# Reading a charged surface: an antibody Fv against an HNH endonuclease

The surface this binder covers is crowded with charge. Arginines and lysines stud a group of helices, with glutamates scattered between them, and beside the helices runs a loop stretch carrying a lysine, a proline and two valines. It belongs to an HNH endonuclease, a member of a family of DNA-cutting enzymes, and the chain shown may be only one domain of the protein. The binder is an antibody Fv, with heavy chain H: and light chain L:.

Everything here is computed: the structures are predictions, each outcome comes from how a structure prediction model scores the interface, and no experiment has checked any of it.

Target sequence: MKLTPKQRTLLRMKFGGCCAYCGCELPEKGWHADHVEALLRKPGGGAFNCSAESLDNLFPACAPCNLMKSAYELEVFRRQVSLQVERARKSSVNIRTAERFGLIEVIDKPVVFWFETYKDGMRCTG

Starting design: VH: DVQLQESGPSLVKPSQTLSLTCSVTGDLEGVPSPSWIRKFPGNRLEYMGYVDYSGRTYYNPSLKSRISITRDTSKNQYYLDLNSVTTEDTATYYCANGTLEYWGQGTLVTVSA VL: DIVLTQSPATLSVTPGNSVSLSCRASQSIRRNLHWYQQKSHESPRLLIKAAQVRDSGIPSRFSGSGSGTDFTLSINSVETEDFGMYFCQQYSTKLKTFGGGTKLEIK

Folding the sequences together gives this model.
């Protein structure tokens, strides 16, 4: 879906100028319009689930969140985020060493997206 | 799609060690380090601790002289030992995932002579 | 330790009416708060995470609010299956702590 400049400005500010998912401040350029419900594309254009082609199904996302979410459904994306610490522990000596020496501390929290708690006037996360 | 199940004796004598097992089945990637929690008569809940993927432990400071949590990664089982129990340790014992979103059924342990 | 104080200890309500339960933290926990329901002989059931986000499958009559130190669980139009114990729990630190609970009972 191609957004007009006005639509893109409104979308960027939908959750206070912040990424819908992680809450980081969005730059003027380089952020993405993410389809919350993934579109099932037809050959030659269009979508099998056309009701998801609305502005209500678009959230502003920073490049890292957009890349990681890709075409995942929201709850699948949430699960992928929830596994990141465990995957880092398996793949990185640096993370294991930092944790072993107390240079970092993992505190288990449920994954909660910025848009799920956003209220007008909230400032983006740091 | 993850299941946690507590098991062990329901009656323990004072001064003995309370020993329980948490068995984890199903989606194991989501529960790498389950936690132990207990609920006393009178509805007070107390977080007890866990053992992580590397064998390091975190214990509630109020218990740390008496508690030991260990694991057998090949069986996906986690073990709670609470030493030198008294009647004040009578409680329902639960295991849960690290974010405490998924809880086992709980097992009542009575400490009585 | 972060102390969570729940009030009231007991709340009597006629089904169909609405209620609010309070949880206060001894220091700021931001929004790091769970609300649980626990009925007799059952394990705790997660209702609300992050102070205001309903867990999957939780009816919309349950809602949470607050941040910092003051939190509220609201039940709009209480149903007979809602009677039981309600606990808040903070996860701002490694040492998780729980409120003392509010018993919701039929009036």
């Amino acid at each position: 879906m191609k957004l007009t400049p006005k639509q893109r400005t409104l979308l960027r500010m939908k959750f206070g100028g912040c990424c819908a998912y992680c809450g980081c401040e969005l730059p003027e350029k380089g952020w993405h319009a993410d389809h919350v419900e993934a579109l099932l594309r037809k050959p030659g254009g269009g979508a099998f689930n056309c009701s998801a082609e609305s502005l209500d199904n678009l959230f502003p996302a920073c490049a890292p969140c957009n890349l990681m979410k890709s075409a995942y459904e929201l709850e699948v994306f949430r699960r992928q985020v929830s596994l990141q610490v465990e995957r880092a522990r398996k793949s990185s000596v640096n993370i294991r060493t930092a944790e072993r020496f107390g240079l970092i501390e993992v505190i288990d929290k449920p994954v909660v997206f910025w848009f799920e708690t956003y209220k007008d006037g909230m400032r983006c996360t740091g | 799609d993850v299941q946690l199940q507590e098991s062990g004796p329901s009656l323990v004598k004072p001064s003995q060690t309370l020993s329980l097992t948490c068995s984890v089945t199903g989606d194991l990637e989501g529960v790498p380090s389950p936690s132990w929690i207990r609920k006393f008569p009178g509805n007070r809940l107390e977080y007890m601790g866990y053992v992580d993927y590397s064998g390091r432990t975190y214990y509630n400071p109020s218990l740390k002289s008496r508690i030991s949590i260990t694991r057998d990664t090949s069986k996906n089982q986690y073990y709670l030992d609470l030493n030198s129990v008294t009647t004040e340790d009578t409680a329902t014992y639960y295991c849960a995932n690290g974010t405490l979103e998924y809880w086992g059924q709980g097992t009542l342990v009575t400490v009585s002579a | 330790d972060i102390v969570l104080t729940q009030s009231p200890a007991t709340l009597s309500v006629t089904p169909g009416n609405s209620v609010s339960l309070s949880c206060r933290a001894s220091q700021s926990i931001r929004r790091n708060l769970h609300w649980y329901q626990q009925k007799s002989h059952e394990s705790p059931r997660l209702l609300i995470k992050a102070a205001q986000v309903r867990d999957s499958g939780i009816p919309s009559r349950f809602s949470g609010s607050g941040s910092g130190t003051d939190f509220t669980l609201s039940i709009n139009s209480v149903e007979t299956e809602d009677f039981g114990m309600y606990f808040c729990q903070q996860y701002s630190t490694k040492l998780k702590t729980f409120g003392g609970g509010t018993k919701l009972e039929i009036k």

Residues are counted sequentially along each chain. Binder residues always carry H: or L:, and target residues are called the target's. In the starting model, the heavy chain lies mainly over the helices, with H:Asp27 and H:Glu29 forming salt bridges to the target's Arg79 and Arg87. The light chain sits mostly over the loops and the end of a helix near the target's Thr117. Each mutant below is compared with the running best at that point.

## 1. H:Pro32Glu and L:Asn32Lys

What happens when CDR-H1 swaps a proline for an acid while CDR-L1 swaps an asparagine for a base?

Result: the mutant is predicted to bind much more weakly, so the starting design remains the running best. H:Pro32 packs against the target's Glu86, and L:Asn32 lightly touches the target's Lys109. The model gives no trustworthy placement for the mutant, so its new contacts can't be read. One likely factor is that each replacement brings a charge toward a target residue of the same sign.

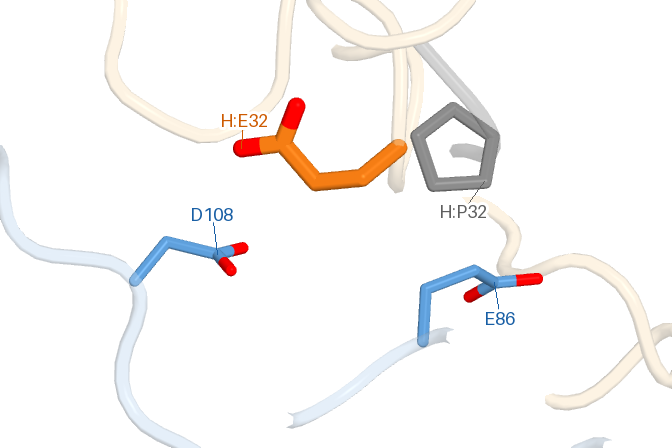
H:Pro32Glu laid onto the earlier design's pose, with the old side chain in gray, the new one in orange, and the target's Glu86 and Asp108 in blue. Dashes in these pictures mark polar contacts in a single prediction; only those that persist from model to model count as bonds in the text.

## 2. H:Glu29Gly and H:Gly30Lys

Can CDR-H1 lose an acid and gain a lysine right beside it?

Result: this mutant, too, is predicted to bind much more weakly, and neither replacement is kept. H:Glu29 pairs with the target's Arg87 and packs on its Leu83, while H:Gly30 makes slight contact with the target's Arg79 and Leu83. No reliable pose shows what follows. The chemistry suggests a charge problem: a negative group that suits arginines disappears, and a positive one arrives among them.

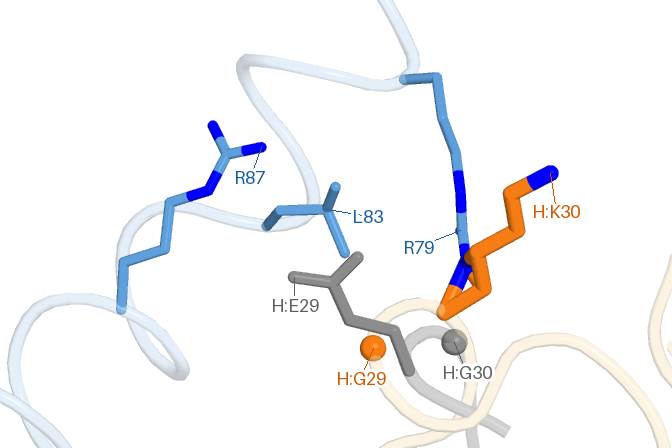
H:Glu29Gly and H:Gly30Lys, shown with the target's Arg79, Leu83 and Arg87.

## 3. L:Tyr91Phe

How much does a single hydroxyl in CDR-L3 matter, if the aromatic ring stays?

Result: a great deal, according to the model. The mutant is predicted to bind far more weakly, and L:Tyr91 stays. This tyrosine packs on the target's Lys109 and Pro110, and the phenylalanine version has no dependable pose. As this is the only replacement, the drop belongs to it. The missing hydroxyl is the evident difference, but the known contacts include no hydrogen bond from it, so they don't explain so large an effect.

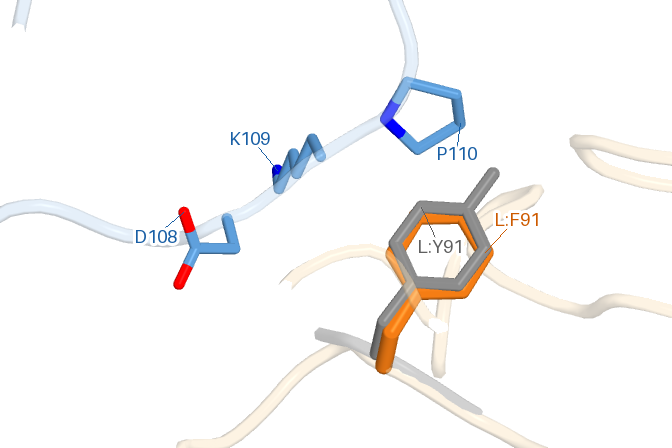
L:Tyr91Phe, shown with the target's Asp108, Lys109 and Pro110.

## 4. H:Ser54Gln

What does a longer polar side chain do in CDR-H2?

Result: the mutant is predicted to bind more tightly, and H:Gln54 is carried forward in the new running best. H:Ser54 has no lasting contact with the target. The glutamine hydrogen-bonds to the backbone of the target's Arg96 and packs on its Arg100. Extra length probably matters here, letting a polar group reach a surface that serine leaves alone.

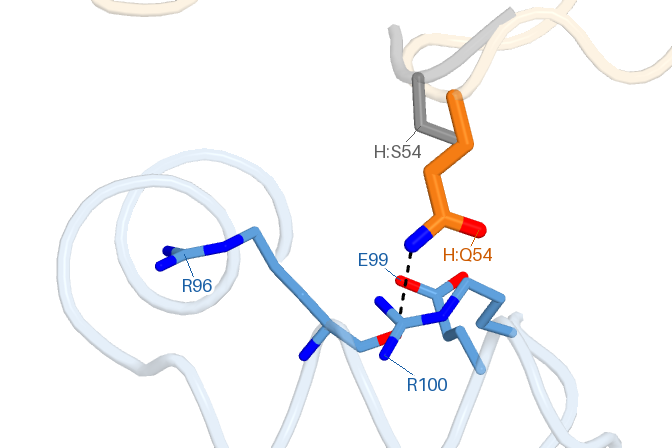
H:Ser54Gln, shown with the target's Arg96, Glu99 and Arg100.

## 5. L:Asn32Asp, L:Gln52Ser and L:Lys94Arg

Does the light chain do better with a new acid in CDR-L1, a shorter side chain in CDR-L2 and one base traded for another in CDR-L3?

Result: the mutant is predicted to bind about as tightly as the running best, which stays unchanged. L:Asp32 gains a salt bridge with the target's Lys109, where asparagine made only light contact. L:Ser52 keeps a faint touch on the target's Glu116 and Thr117, in place of glutamine's packing on Thr117. L:Arg94 preserves lysine's salt bridge with the target's Glu105. A gain at one position may offset a loss at another, though the mutant can't separate them.

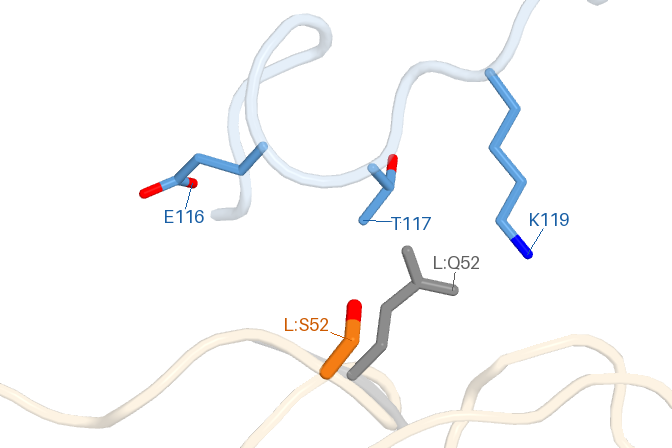
L:Gln52Ser, shown with the target's Glu116, Thr117 and Lys119.

## 6. H:Gly30Met, L:Arg31Asn and L:Asn32Asp

What if CDR-H1 gains a methionine while CDR-L1 trades an arginine for asparagine and an asparagine for aspartate?

Result: this mutant is predicted to bind more tightly than the running best and replaces it, with all three changes kept. H:Met30 lightly touches the target's Arg79 and Leu83, where glycine brushed Glu86. L:Asn31 makes slight contact with the target's Thr117, which L:Arg31 did not. L:Asp32 forms a salt bridge with the target's Lys109. That pairing of opposite charges is the clearest new contact, but the three replacements arrive together and can't be ranked.

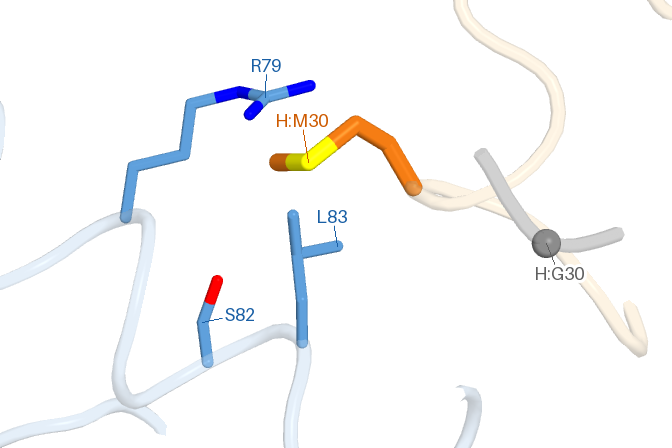
H:Gly30Met, with the old binder laid onto the new pose and the target's Arg79, Ser82 and Leu83 shown.

## 7. L:Arg30Thr and L:Ser56Val

Can the light chain give up a positive charge in CDR-L1 and take on a greasier residue in CDR-L2?

Result: it can. The mutant is predicted to bind more tightly, and both replacements enter the running best. L:Arg30 sat near the target's Lys109, a like charge, and L:Thr30 has no steady contact. L:Val56 packs on the target's Glu75, which serine only grazed. L:Asp32 now also packs on Lys109. Relief of repulsion is a reasonable inference, but valine's added contact may contribute just as much.

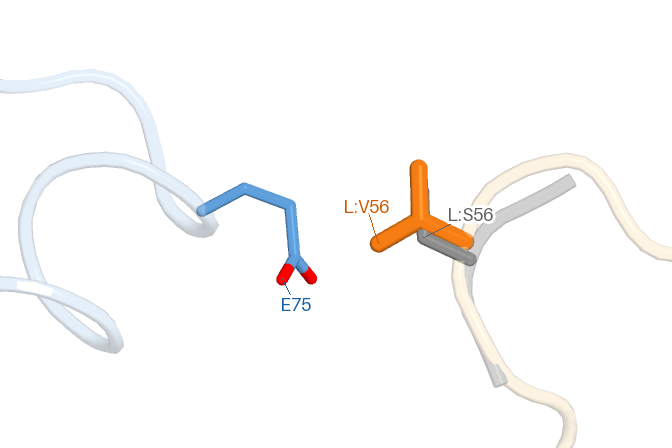
L:Ser56Val, shown with the target's Glu75.

## 8. L:Gln52Ser, L:Val56Ser and L:Lys94Arg

What follows when two CDR-L2 side chains shrink to serine and CDR-L3 again swaps lysine for arginine?

Result: the mutant is predicted to bind more weakly, and the running best stands. L:Gln52 hydrogen-bonds to the backbone of the target's Glu116 and packs on Thr117; L:Ser52 barely reaches Thr117. L:Ser56 loses valine's packing on the target's Glu75. L:Arg94 still pairs with the target's Glu105. The two serines are probably too short to replace what is lost, though their shares remain unknown.

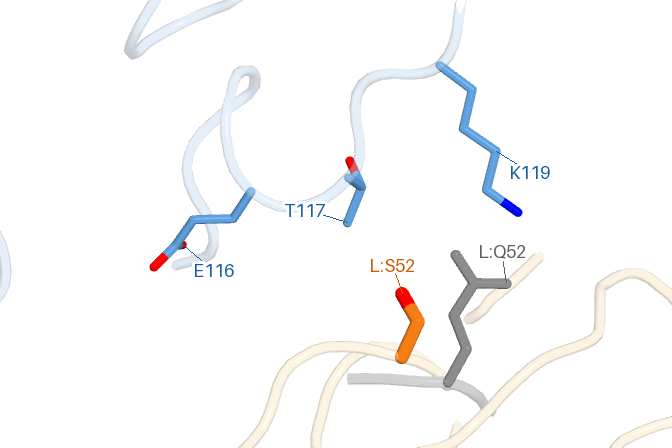
L:Gln52Ser, shown with the target's Glu116, Thr117 and Lys119.

## 9. H:Gly98Ser and L:Lys49Pro

Does a small polar group in CDR-H3 help when a framework lysine in the light chain becomes proline?

Result: together they are predicted to bind more weakly, so neither is kept. H:Ser98 actually gains a hydrogen bond to the target's Asp108, which glycine hardly touched. L:Lys49 packs on the target's Pro110 despite lying near the like-charged Arg78, and L:Pro49 has no steady contact. The lost packing may outweigh the new hydrogen bond and the relieved repulsion.

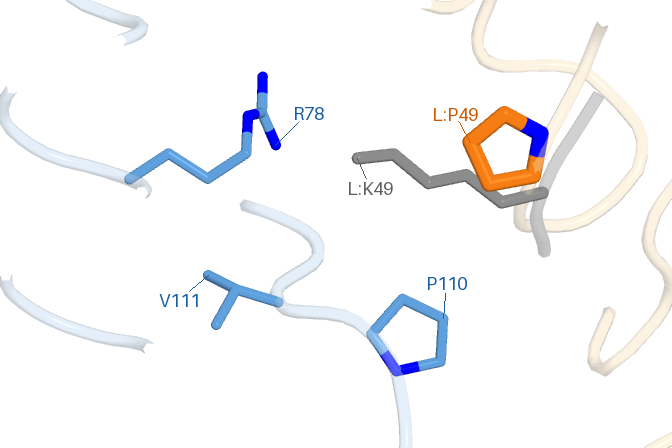
L:Lys49Pro, shown with the target's Arg78, Pro110 and Val111.

## 10. H:Tyr53Leu

Can an aliphatic side chain stand in for a tyrosine in CDR-H2?

Result: on its own, this replacement is predicted to bind more weakly, and H:Tyr53 stays. Tyrosine packs on the target's Arg89, Arg96 and Glu99 and hydrogen-bonds to Glu99. Leucine packs on the target's Glu86 instead. Nearby, H:Gln54 loses its hydrogen bond to the backbone of Arg96, while H:Glu29 trades its salt bridge with the target's Lys90 for one with Arg79. Leucine's lack of a polar hydroxyl and its smaller size plausibly account for the lost contacts.

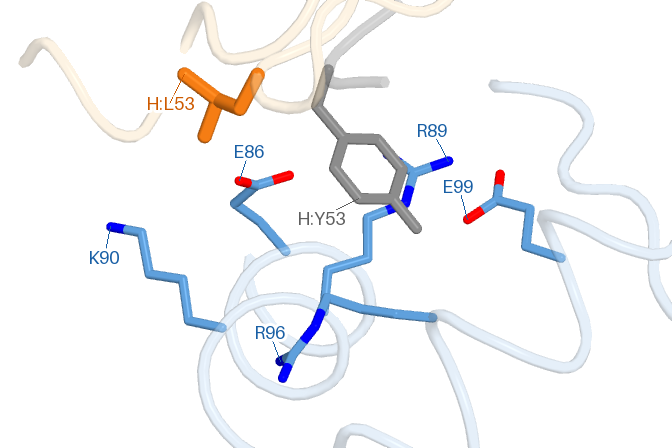
H:Tyr53Leu, shown with the target's Glu86, Arg89, Lys90, Arg96 and Glu99.

## 11. H:Gly98Arg, L:Lys49Asp and L:Gln52Tyr

What if CDR-H3 gains an arginine, the light-chain framework an acid and CDR-L2 an aromatic ring?

Result: the mutant is predicted to bind far more weakly, and the running best is unchanged. The positions start with a light touch on the target's Asp108, packing on Pro110, and contacts with Glu116 and Thr117, respectively. No credible pose shows their replacements. Simple charge matching would favor arginine near Asp108 and aspartate near the target's Arg78, so it doesn't explain this result.

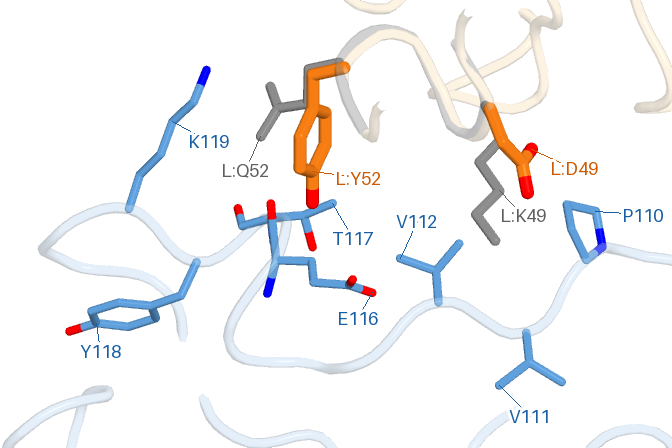
L:Gln52Tyr and L:Lys49Asp laid onto the earlier design's pose, with the target's Pro110, Val111, Val112, Glu116, Thr117, Tyr118 and Lys119.

## 12. H:Tyr53His and H:Gly98Tyr

Can histidine take over in CDR-H2 while tyrosine enters CDR-H3?

Result: this pair is predicted to bind far more weakly, and both are dropped. H:Tyr53 holds the contacts with the target's Arg89, Arg96 and Glu99 described above, and H:Gly98 just touches Asp108. The mutant's pose is too uncertain to read. Histidine is smaller than tyrosine and lacks its hydroxyl, while tyrosine is far bulkier than glycine; either change could be costly.

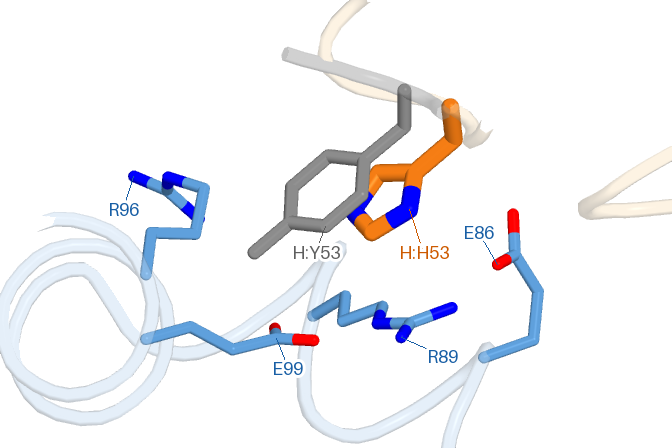
H:Tyr53His laid onto the earlier design's pose, with the target's Glu86, Arg89, Arg96 and Glu99.

## 13. H:Pro32Leu and L:Val53Gln

Is another hydrophobic residue enough at H:32, with a polar one placed in CDR-L2?

Result: the mutant is predicted to bind much more weakly, leaving the running best in place. H:Leu32 loses proline's packing on the target's Glu86 and only grazes Asp108. L:Gln53 still packs on the target's Glu116, as valine does. H:Glu29 also loses its salt bridge with the target's Arg87. The visible losses lie in CDR-H1, perhaps because leucine's different shape disturbs that loop, but L:Val53Gln isn't cleared of blame.

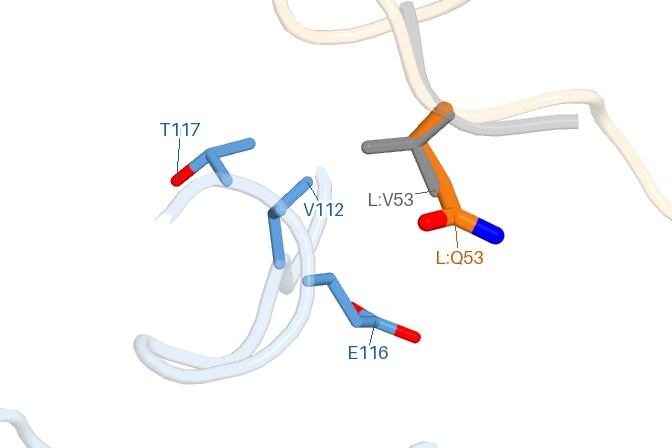
L:Val53Gln, shown with the target's Val112, Glu116 and Thr117.

## 14. H:Asp27Gly, H:Glu29Ile and H:Glu101Ile

Can the heavy chain do without three of its acids, two in CDR-H1 and one in CDR-H3?

Result: the mutant is predicted to bind far more weakly, and all three acids stay. H:Asp27 pairs with the target's Arg79, H:Glu29 with Arg87 and Lys90, and H:Glu101 packs on Pro110. No reliable pose remains after the change. Losing negative charge opposite so many bases is a likely cause, though the individual shares are unknown.

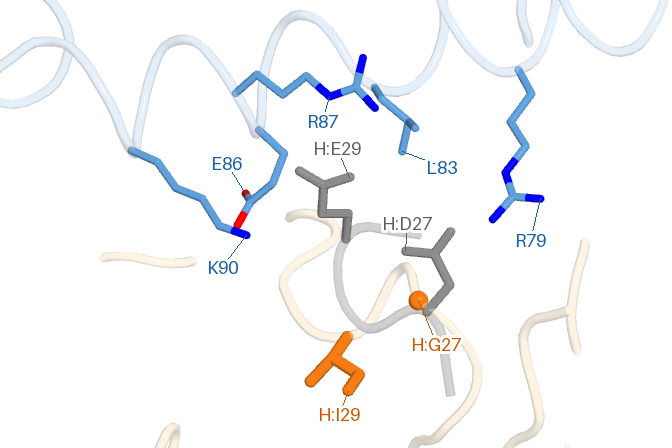
H:Glu29Ile and H:Asp27Gly laid onto the earlier design's pose, with the target's Arg79, Leu83, Glu86, Arg87 and Lys90.

## The design that remains

The overall best is the mutant from section 7. It carries H:Gly30Met, H:Ser54Gln, L:Arg30Thr, L:Arg31Asn, L:Asn32Asp and L:Ser56Val, and is predicted to bind much more tightly than the starting design.

Final design: VH: DVQLQESGPSLVKPSQTLSLTCSVTGDLEMVPSPSWIRKFPGNRLEYMGYVDYQGRTYYNPSLKSRISITRDTSKNQYYLDLNSVTTEDTATYYCANGTLEYWGQGTLVTVSA VL: DIVLTQSPATLSVTPGNSVSLSCRASQSITNDLHWYQQKSHESPRLLIKAAQVRDVGIPSRFSGSGSGTDFTLSINSVETEDFGMYFCQQYSTKLKTFGGGTKLEIK

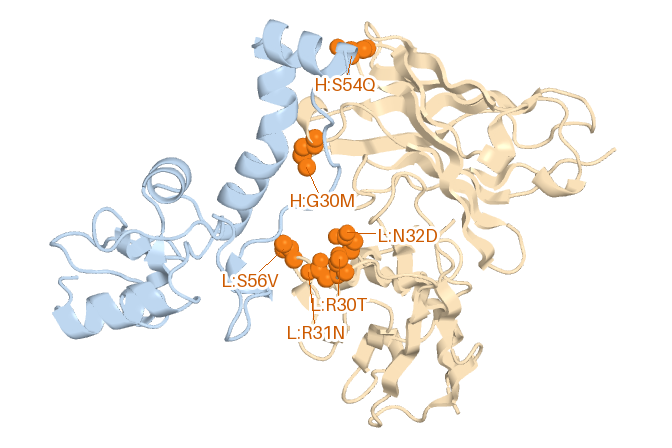
The whole final complex, with the target in pale blue, the binder in pale orange, and the side chains that differ from the start as orange spheres.

## What this target wants from a binder

The predictions favor acids opposite the target's bases. H:Asp27 and H:Glu29 face Arg79, Arg87 and Lys90, and L:Asp32 faces Lys109. Mutants that remove the heavy-chain acids fare badly, though always with other changes present. Extra positive charge near these bases looks unwise.

The firmest lessons come from single replacements. H:53 favors tyrosine over leucine, L:91 favors tyrosine even over phenylalanine, and H:54 favors a glutamine long enough to reach the backbone of Arg96.

Other lessons are more tentative. Proline looks best at H:32, since glutamate and leucine both appear in much weaker mutants. L:52 seems to suit glutamine: serine loses contacts, although one mutant carrying it breaks even. Valine at L:56 adds packing on Glu75. L:Lys49 seems worth keeping for its packing on Pro110, despite the nearby Arg78. At L:94, lysine and arginine both pair with Glu105. H:Gly98 is best left small, as serine, arginine and tyrosine all appear in weaker mutants, but none was tried alone.

Overall, the predictions favor matched charges, well-placed tyrosines and side chains long enough to reach, and they warn against trading away an established contact for a merely plausible one.